Student: The target is a DUF1878 family protein from Bacillaceae: MDEEWRERIERLEFHQKLLMELIEEKHPFYRLIIKRKITEKEMSKLYSLCAVLERKLAEERKQGMVYHGELLDEFIGELNPKLNPEETIMALKKQGLYIDLVTVLQDRIRERRIGGND

The starting binder is a nanobody: QVKLEESGGGLVQAGRSLRLSCAASEHTSSIAVMGWFRQAPGKERESVAVIYLRSGSTSYADSVKGRFTISRDNAKKTLYLQMNSLKPEDTAVYYCAALTLTGDFEYSWGQGTQVTVSS

Co-folded model of the target and the binder:
Amino acid sequence: MDEEWRERIERLEFHQKLLMELIEEKHPFYRLIIKRKITEKEMSKLYSLCAVLERKLAEERKQGMVYHGELLDEFIGELNPKLNPEETIMALKKQGLYIDLVTVLQDRIRERRIGGND
Amino acid sequence: QVKLEESGGGLVQAGRSLRLSCAASEHTSSIAVMGWFRQAPGKERESVAVIYLRSGSTSYADSVKGRFTISRDNAKKTLYLQMNSLKPEDTAVYYCAALTLTGDFEYSWGQGTQVTVSS
């Protein structure tokens, strides 16, 4: 049993490696999820976070806000620790997920970095 | 750069408890996430318990749920991990980590403290 399970796992891992090479350019977010071993539950939490922030972005725009800095702080402060915030934002954007939100978040990271962090 | 220093590790029999402490060197107002991670020999470092400071929510690895509790002192400089019902599988170097709202968004890490659980 242990040898059979080991061989099965090794075959699955080898096939996963090959599949990653086949889809790398089309699905950078899924590639990140697999690389960081994000579970289905963890991925669902990430989508929920993004959906909440999209709703907050829409509401802030209705109120005439243009900065949206609190959305970035919330994203950073709620993101799964297996994931880097900037890397995740870039991967979502390249895969066309939550485009409006992640474009805003990316702009805020760039401004925070240029604005002389410290 | 948050400087982090762990303590409380050691050798303990299975079924017993340990409490890890992590002292942070700076005021924590910019820290968004704190947590405990561990690395067993030949394995990758894994998340054990995380506290999200903005919401106050916590998250635990499935393997430690119900046995470990993360907490933070209201005096604001110490993170704790209470580890109950320890198993040999919990043997690892345990690291305290913190994420700030600025910089490159990489976790700052302590030096680690060894926890060894004997059967």

How does it sit on the target?

Tutor: Every structure and binding effect here is a computed prediction, not a measurement. Numbering is sequential along each chain, not by an antibody scheme.

The binder's CDR2 faces an acidic stretch of target helix, including E70, D73 and E78. CDR3 covers target I76, P85 and I109 and forms hydrogen bonds with N84 and R112. CDR1 rests on target G77, while the framework reaches P81 and K37.

Student: The first trial is A32V/R54K/E106R. Binder A32 grazes target G77, R54 forms a salt bridge with E70 and leans on D73, and E106 hydrogen-bonds to N84. I'm curious whether this leaves the target more firmly bound in the prediction.

Tutor: No, far less firmly, and no reliable pose emerges. Lysine may fit less well than arginine, or the N84 bond may be lost, but the effects cannot be separated. The start remains our baseline, the best design so far, on which each trial builds.

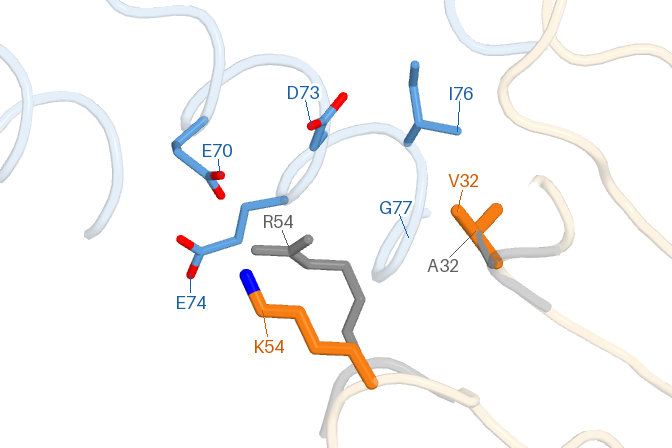
R54K and A32V overlaid on the starting pose, with old side chains gray, new ones orange, and target residues, including E70, D73 and G77, blue. These views use one predicted model apiece and draw its polar contacts as dashes; the description keeps to bonds found in a majority of the models.

Student: Next is V33I/V50I/F105Y. Binder V33 rests on target G77, V50 brushes P81, and F105 covers I76, P85 and I109. Would this variant be predicted to bind less well?

Tutor: No, far better, and it becomes the baseline. I33 and Y105 keep their predecessors' packing partners, and I50 now sits against P81. Backbone hydrogen bonds from binder 101 to target R112, and from 104 and 105 to N84, disappear. Slightly larger side chains may fill the interface better, though none can take individual credit.

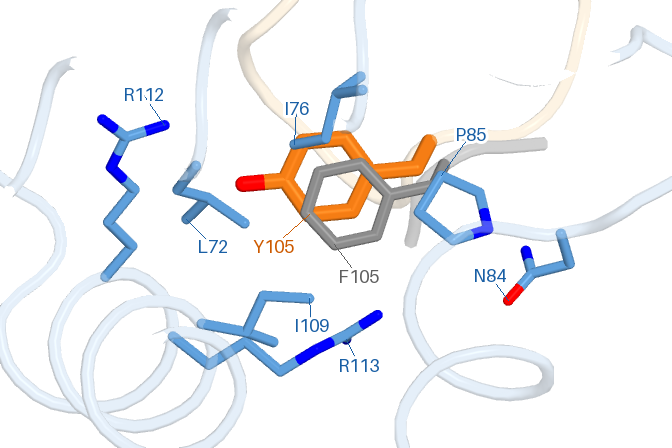
F105Y beside target I76, P85 and I109.

Student: In A32G/I33N/Y105F, the old A32 and I33 meet target G77, while Y105 covers the I76 patch. True or false: predicted binding strengthens.

Tutor: False; it gets much weaker. N33 only skims target I76, G77 and L79. F105 keeps the packing, binder L99 gains I76, and L101 regains its R112 bond. Polar asparagine may be a poor replacement for a snug hydrocarbon, and losing the tyrosine hydroxyl may also matter.

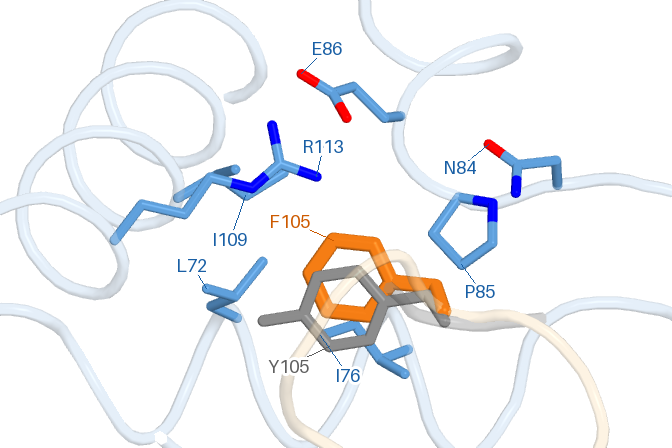
Y105F near target I76, P85 and E86.

Student: I33V/Y105F/E106T alters the binder's contacts with target G77, the I76 patch and N84, respectively. Is the target expected to be held more firmly?

Tutor: No, much less firmly, with no dependable pose. Two mutations undo parts of the earlier gain, and threonine may be too short to reach N84.

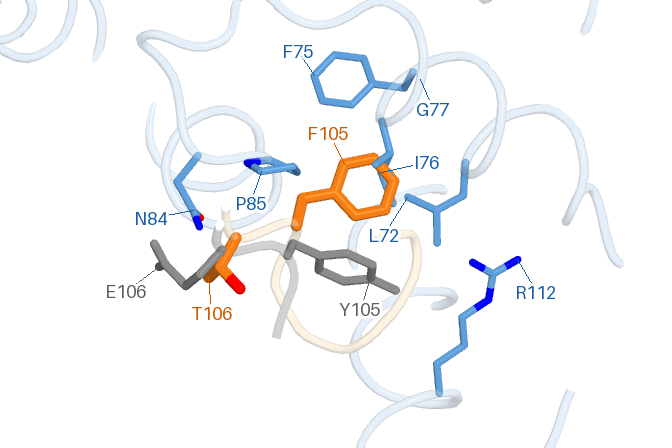
Y105F and E106T placed on the baseline pose near target I76, N84 and P85.

Student: With Y52V/S57E/Y105T, binder Y52 starts against target E78, S57 just brushes it, and Y105 covers I76, P85 and I109. Would modelled binding be weaker?

Tutor: Yes, far weaker, and the placement is uncertain. Removing two aromatic rings probably costs packing, while the new glutamate may repel E78.

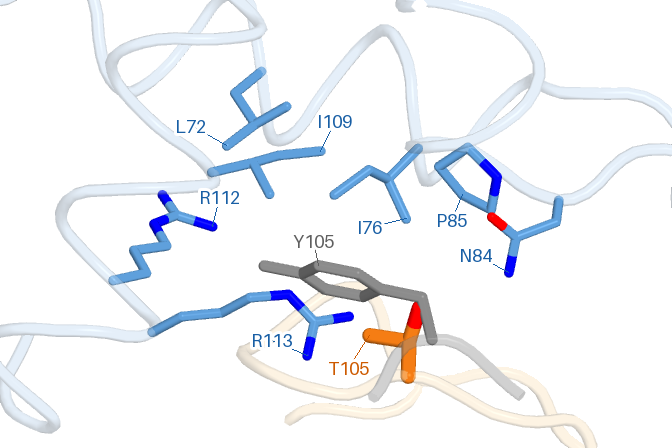
Y105T overlaid on the baseline pose by target I76, P85 and I109.

Student: Now I50V/Y52R/S55K. Binder I50 touches target P81, Y52 lies against E78, and S55 hydrogen-bonds to E78. True or false: this strengthens computed binding.

Tutor: True, it improves, and this becomes the baseline. R52 keeps the E78 packing and hydrogen-bonds to the target backbone at G77, E78 and L79. K55 forms a salt bridge with E74 and rests on E78, while V50 only grazes P81. Binder L99 gains I76, and L101 and G103 gain backbone bonds to R112 and R113.

Positive charge plausibly suits this acidic stretch, and arginine can donate several hydrogen bonds to carbonyls exposed where a helix ends. No single mutation is isolated, though.

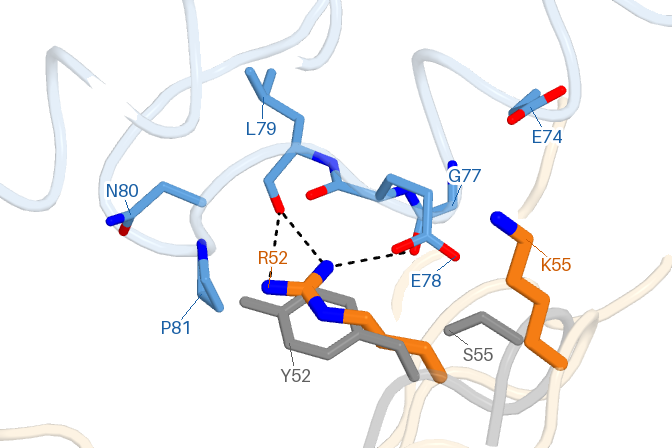
Y52R and S55K with target E74, G77, E78 and L79.

Student: R52T/L99Y/D104L changes that arginine, the leucine on target I76, and D104, whose backbone bond to N84 is present again in this baseline. Does the prediction show a firmer hold?

Tutor: No, a far looser one, without a trustworthy pose. Threonine probably cannot reproduce arginine's reach or hydrogen bonds, and tyrosine may crowd I76.

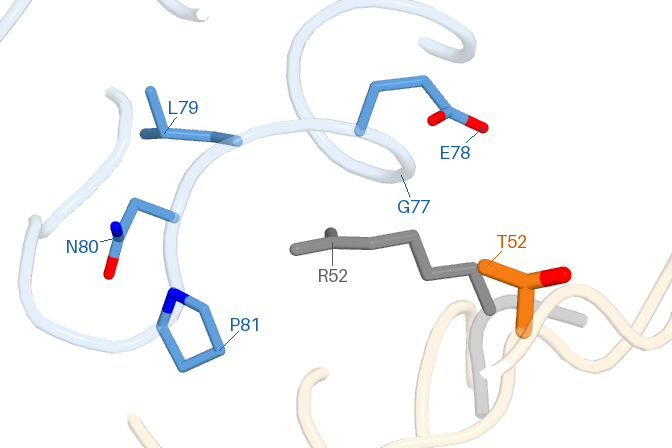
R52T set on the baseline pose near target G77, E78 and L79.

Student: What about S30N/R52Y/Y105F? Binder S30 has no consistent contact, R52 grips the target's helix end, and Y105 covers the I76 patch. Would predicted binding fall?

Tutor: Yes, sharply, and no convincing arrangement appears. Tyrosine at 52 is compatible with earlier poses, but it lacks arginine's charge and multiple donors. That loss may compound the change at 105.

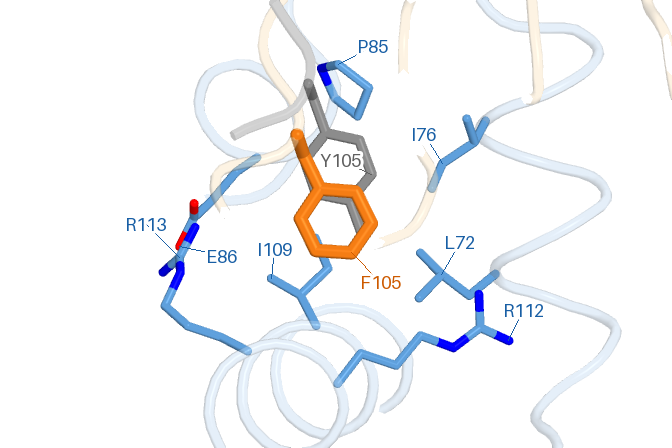
Y105F among target I76, P85, I109 and R113.

Student: I33V/R52Y/Y105F changes the binder residues on target G77, the helix end and the I76 patch. True or false: modelled binding strengthens.

Tutor: False; it gets far weaker. V33 still meets G77, Y52 lies on E78, F105 keeps the same contacts, and K55 gains a salt bridge to E78. Arginine's bonds to the target backbone are gone, which is the most visible candidate for the cause.

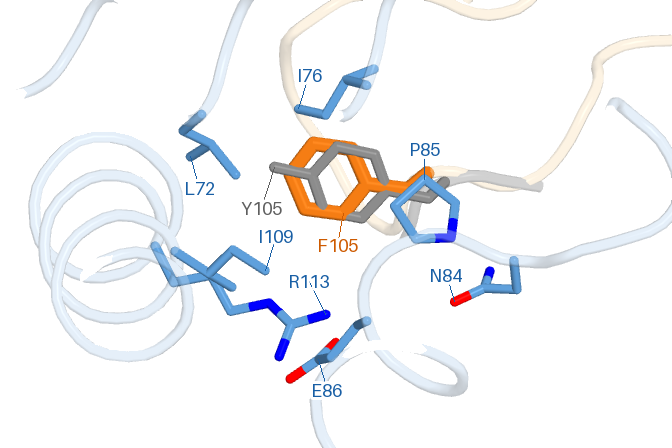
Y105F alongside target I76, N84 and P85.

Student: In R54Y/L99Q/T102K, binder R54 initially pairs with target E70 and leans on D73 and E74, L99 meets I76, and T102 grazes R112. I'd appreciate your insight on whether the predicted hold is firmer.

Tutor: No, it is much less firm, with the pose unresolved. Tyrosine cannot form the salt bridge, glutamine brings polarity to a hydrophobic contact, and lysine may repel R112.

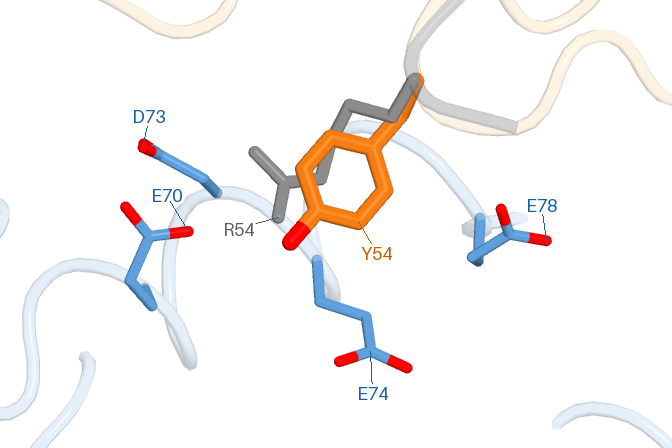
R54Y superimposed on the baseline pose near target E70, D73 and E74.

Student: Consider A32G/K55S/Y105F. Binder A32 skims target I76 and G77, K55 pairs with E74, and Y105 covers the I76 patch. Would this be expected to bind less well?

Tutor: Yes, far less well. G32 still brushes G77, S55 hydrogen-bonds to E78, and R52 gains a salt bridge there. Losing the E74 pairing or loosening CDR1 with glycine could be responsible. F105 keeps tyrosine's contacts, so these do not explain any cost of removing the hydroxyl.

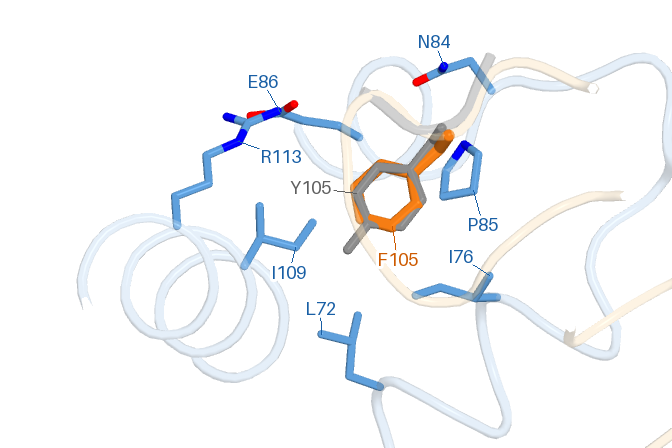
Y105F with target P85, E86 and I109.

Student: Next comes L101Q/G103Y/D104I. Binder L101 lies on target D73 and I76, and the three positions make backbone bonds to R112, R113 and N84, respectively. True or false: predicted binding improves.

Tutor: False; it weakens greatly, leaving no reliable pose. Backbone bonds depend on loop shape, which replacing glycine with a bulky residue may distort. Glutamine probably also suits I76 less than leucine does.

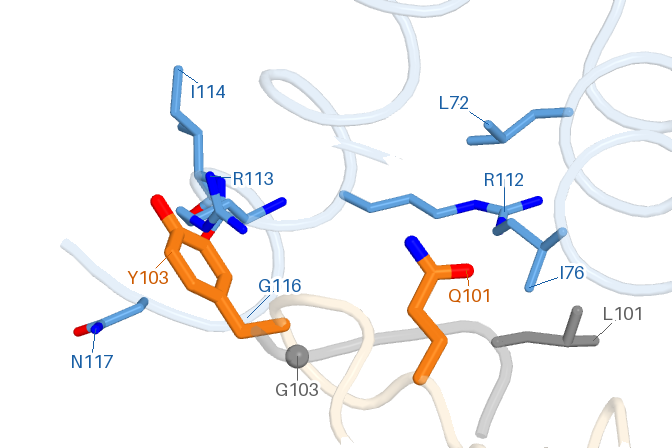
L101Q and G103Y laid over the baseline pose by target I76, R112 and R113.

Student: L101F/Y105V/E106D changes two binder residues touching target I76 and one hydrogen-bonded to N84. Is the target more firmly bound in the model?

Tutor: No, far less firmly, and the binder's position is doubtful. Both packing residues remain hydrophobic, so shape may matter as much as oiliness. Aspartate keeps the charge but may fall short of N84.

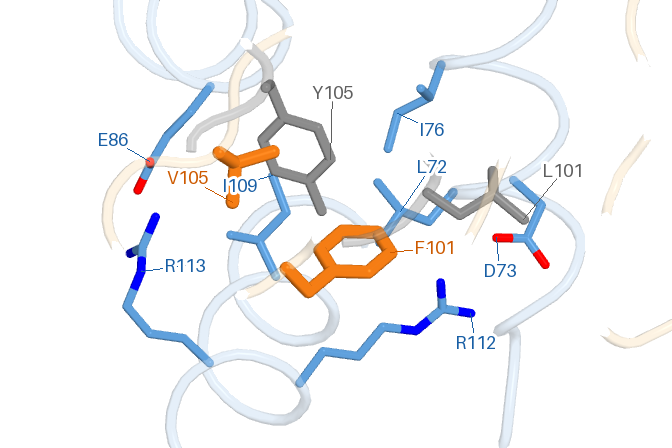
Y105V and L101F near target D73, I76 and I109.

Student: For V50L/T102V/Y105D, binder V50 and T102 lightly touch target P81 and R112, while Y105 covers I76, P85 and I109. Would computed binding be poorer?

Tutor: Yes, much poorer, with no settled placement. A likely contributor is aspartate, since burying its charge against a hydrophobic patch is costly.

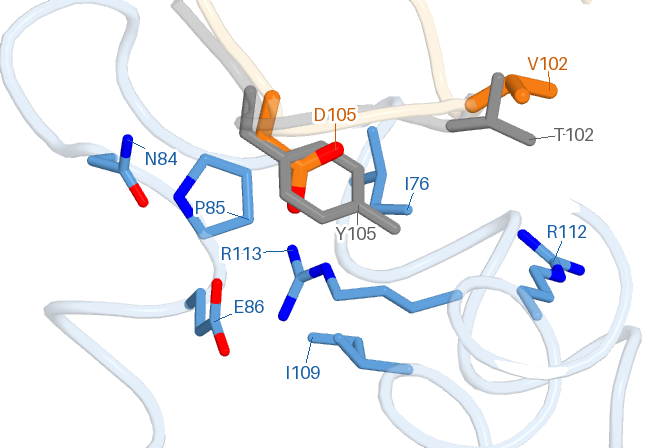
Y105D and T102V mapped onto the baseline pose near target I76, P85 and R112.

Student: L99A/E106D/Y107W replaces the binder's contacts with target I76, N84 and P81, in that order. True or false: this strengthens predicted binding.

Tutor: False; it becomes far weaker, and the pose is unclear. Two shortened side chains may lose their partners, while tryptophan may be too bulky beside P81.

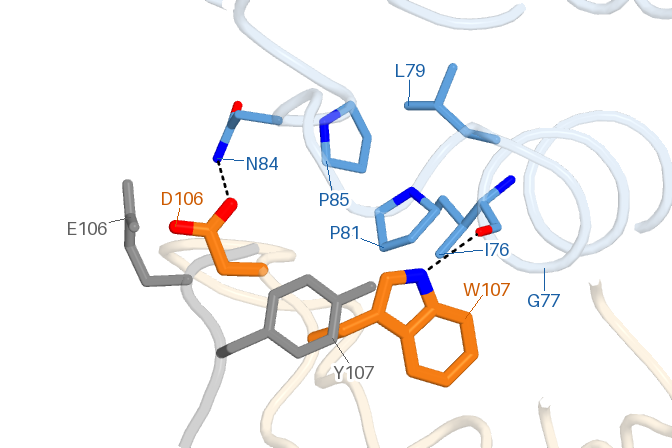
Y107W and E106D beside target P81 and N84.

Student: In L99F/T100N/Y107K, binder L99 starts against target I76, T100 grazes it, and Y107 rests on P81. I'm curious whether the modelled grip tightens.

Tutor: No, it loosens greatly, with no credible pose. Aromatic rings stack well on proline, so lysine probably sacrifices that fit. Phenylalanine may not fit leucine's space either.

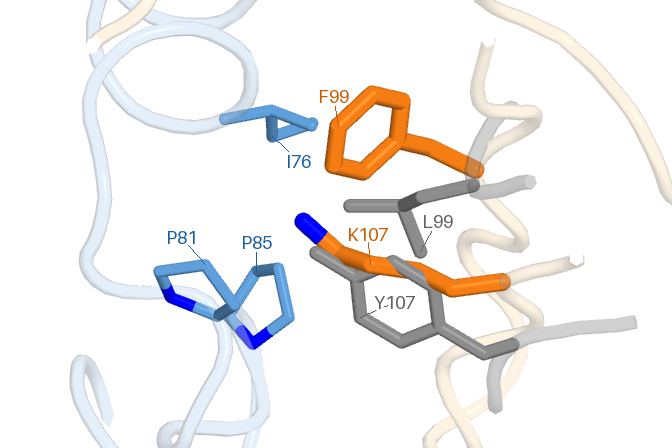
Y107K and L99F with target I76, P81 and P85.

Student: R54N/L99T/Y107W alters the binder's salt bridge to target E70 and its packing against I76 and P81. Would the variant be predicted to bind less well?

Tutor: Yes, far less well, and its contacts cannot be assigned confidently. Asparagine lacks arginine's charge and length, and threonine offers less hydrophobic surface, so several contacts may suffer together.

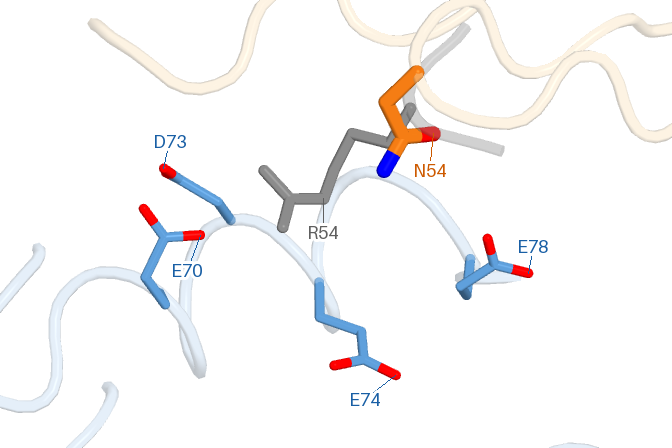
R54N overlaid on the baseline pose near target E70, D73, E74 and E78.

Student: Then R54N/L99I/G103W, where the old binder residues meet target E70, I76 and R113. True or false: expected binding gets stronger.

Tutor: False; it gets much weaker, without a dependable pose. Besides the likely loss of the salt bridge, tryptophan may disrupt the loop at 103. We cannot tell whether isoleucine alone would be tolerated.

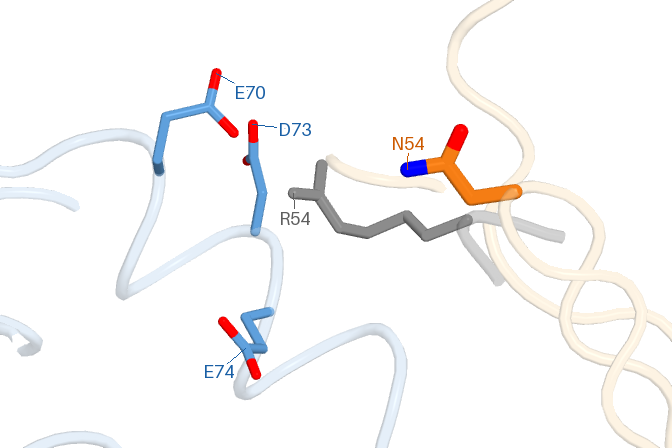
R54N placed on the baseline pose beside target E70, D73 and E74.

Student: R54K/G103Q/Y105H changes the binder's partners for target E70, R113 and the I76 patch. Does this leave the target more firmly bound in the prediction?

Tutor: No, far less firmly, and the arrangement is uncertain. Keeping a positive charge at 54 is not enough in this combination. Glutamine may strain the loop, and histidine offers a smaller, more polar ring.

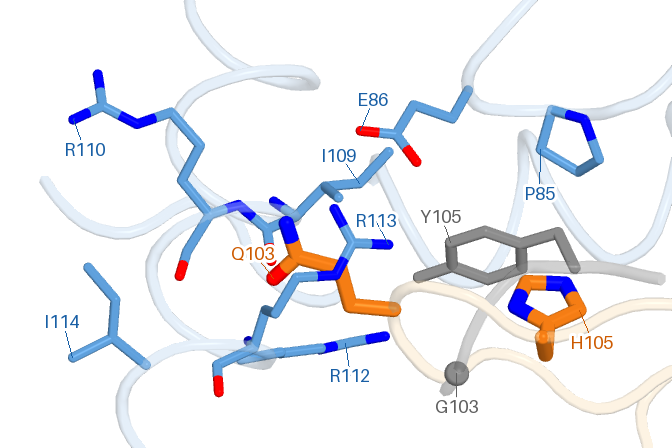
Y105H and G103Q superimposed on the baseline pose near target P85, I109 and R113.

Student: Which design comes out best overall?

Tutor: The baseline from the sixth trial, carrying V33I/Y52R/S55K/F105Y relative to the start. It is predicted to bind far better than the start, with moderate confidence in its interface.

Its sequence is: QVKLEESGGGLVQAGRSLRLSCAASEHTSSIAIMGWFRQAPGKERESVAVIRLRKGSTSYADSVKGRFTISRDNAKKTLYLQMNSLKPEDTAVYYCAALTLTGDYEYSWGQGTQVTVSS

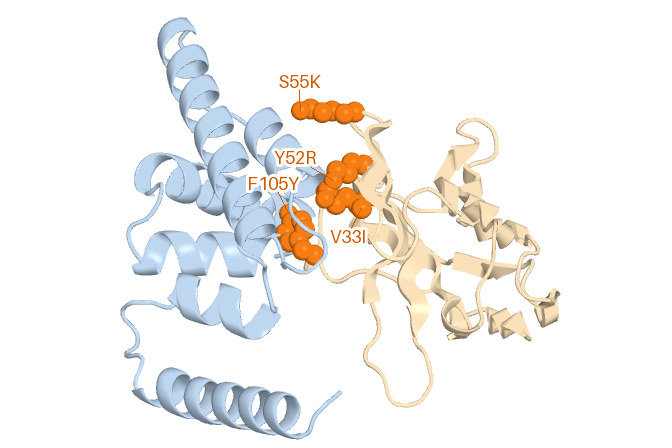
The whole final complex, with the target pale blue, the binder pale orange, and the side chains changed by V33I/Y52R/S55K/F105Y as orange spheres.

Student: So what does this target want from a binder?

Tutor: The predictions favor long, positive CDR2 side chains along the acidic helix: binder R54 at target E70, K55 at E74, and R52 bonding to the backbone of G77, E78 and L79. Nearby, binder I33 covers G77, and framework E44 pairs with K37.

In CDR3, they favor leucines at 99 and 101 against target I76, tyrosine at 105 over I76, P85 and I109, and tyrosine at 107 on P81. Binder E106 reaches N84, and glycine at 103 probably helps the loop make its backbone bonds.

Because mutations always come in groups, each preference is an inference. Still, the predictions argue against removing CDR2's positive charges, enlarging G103, or putting small or charged residues on the hydrophobic patch. They also favor keeping Y105, since every variant replacing it fares far worse, even with phenylalanine.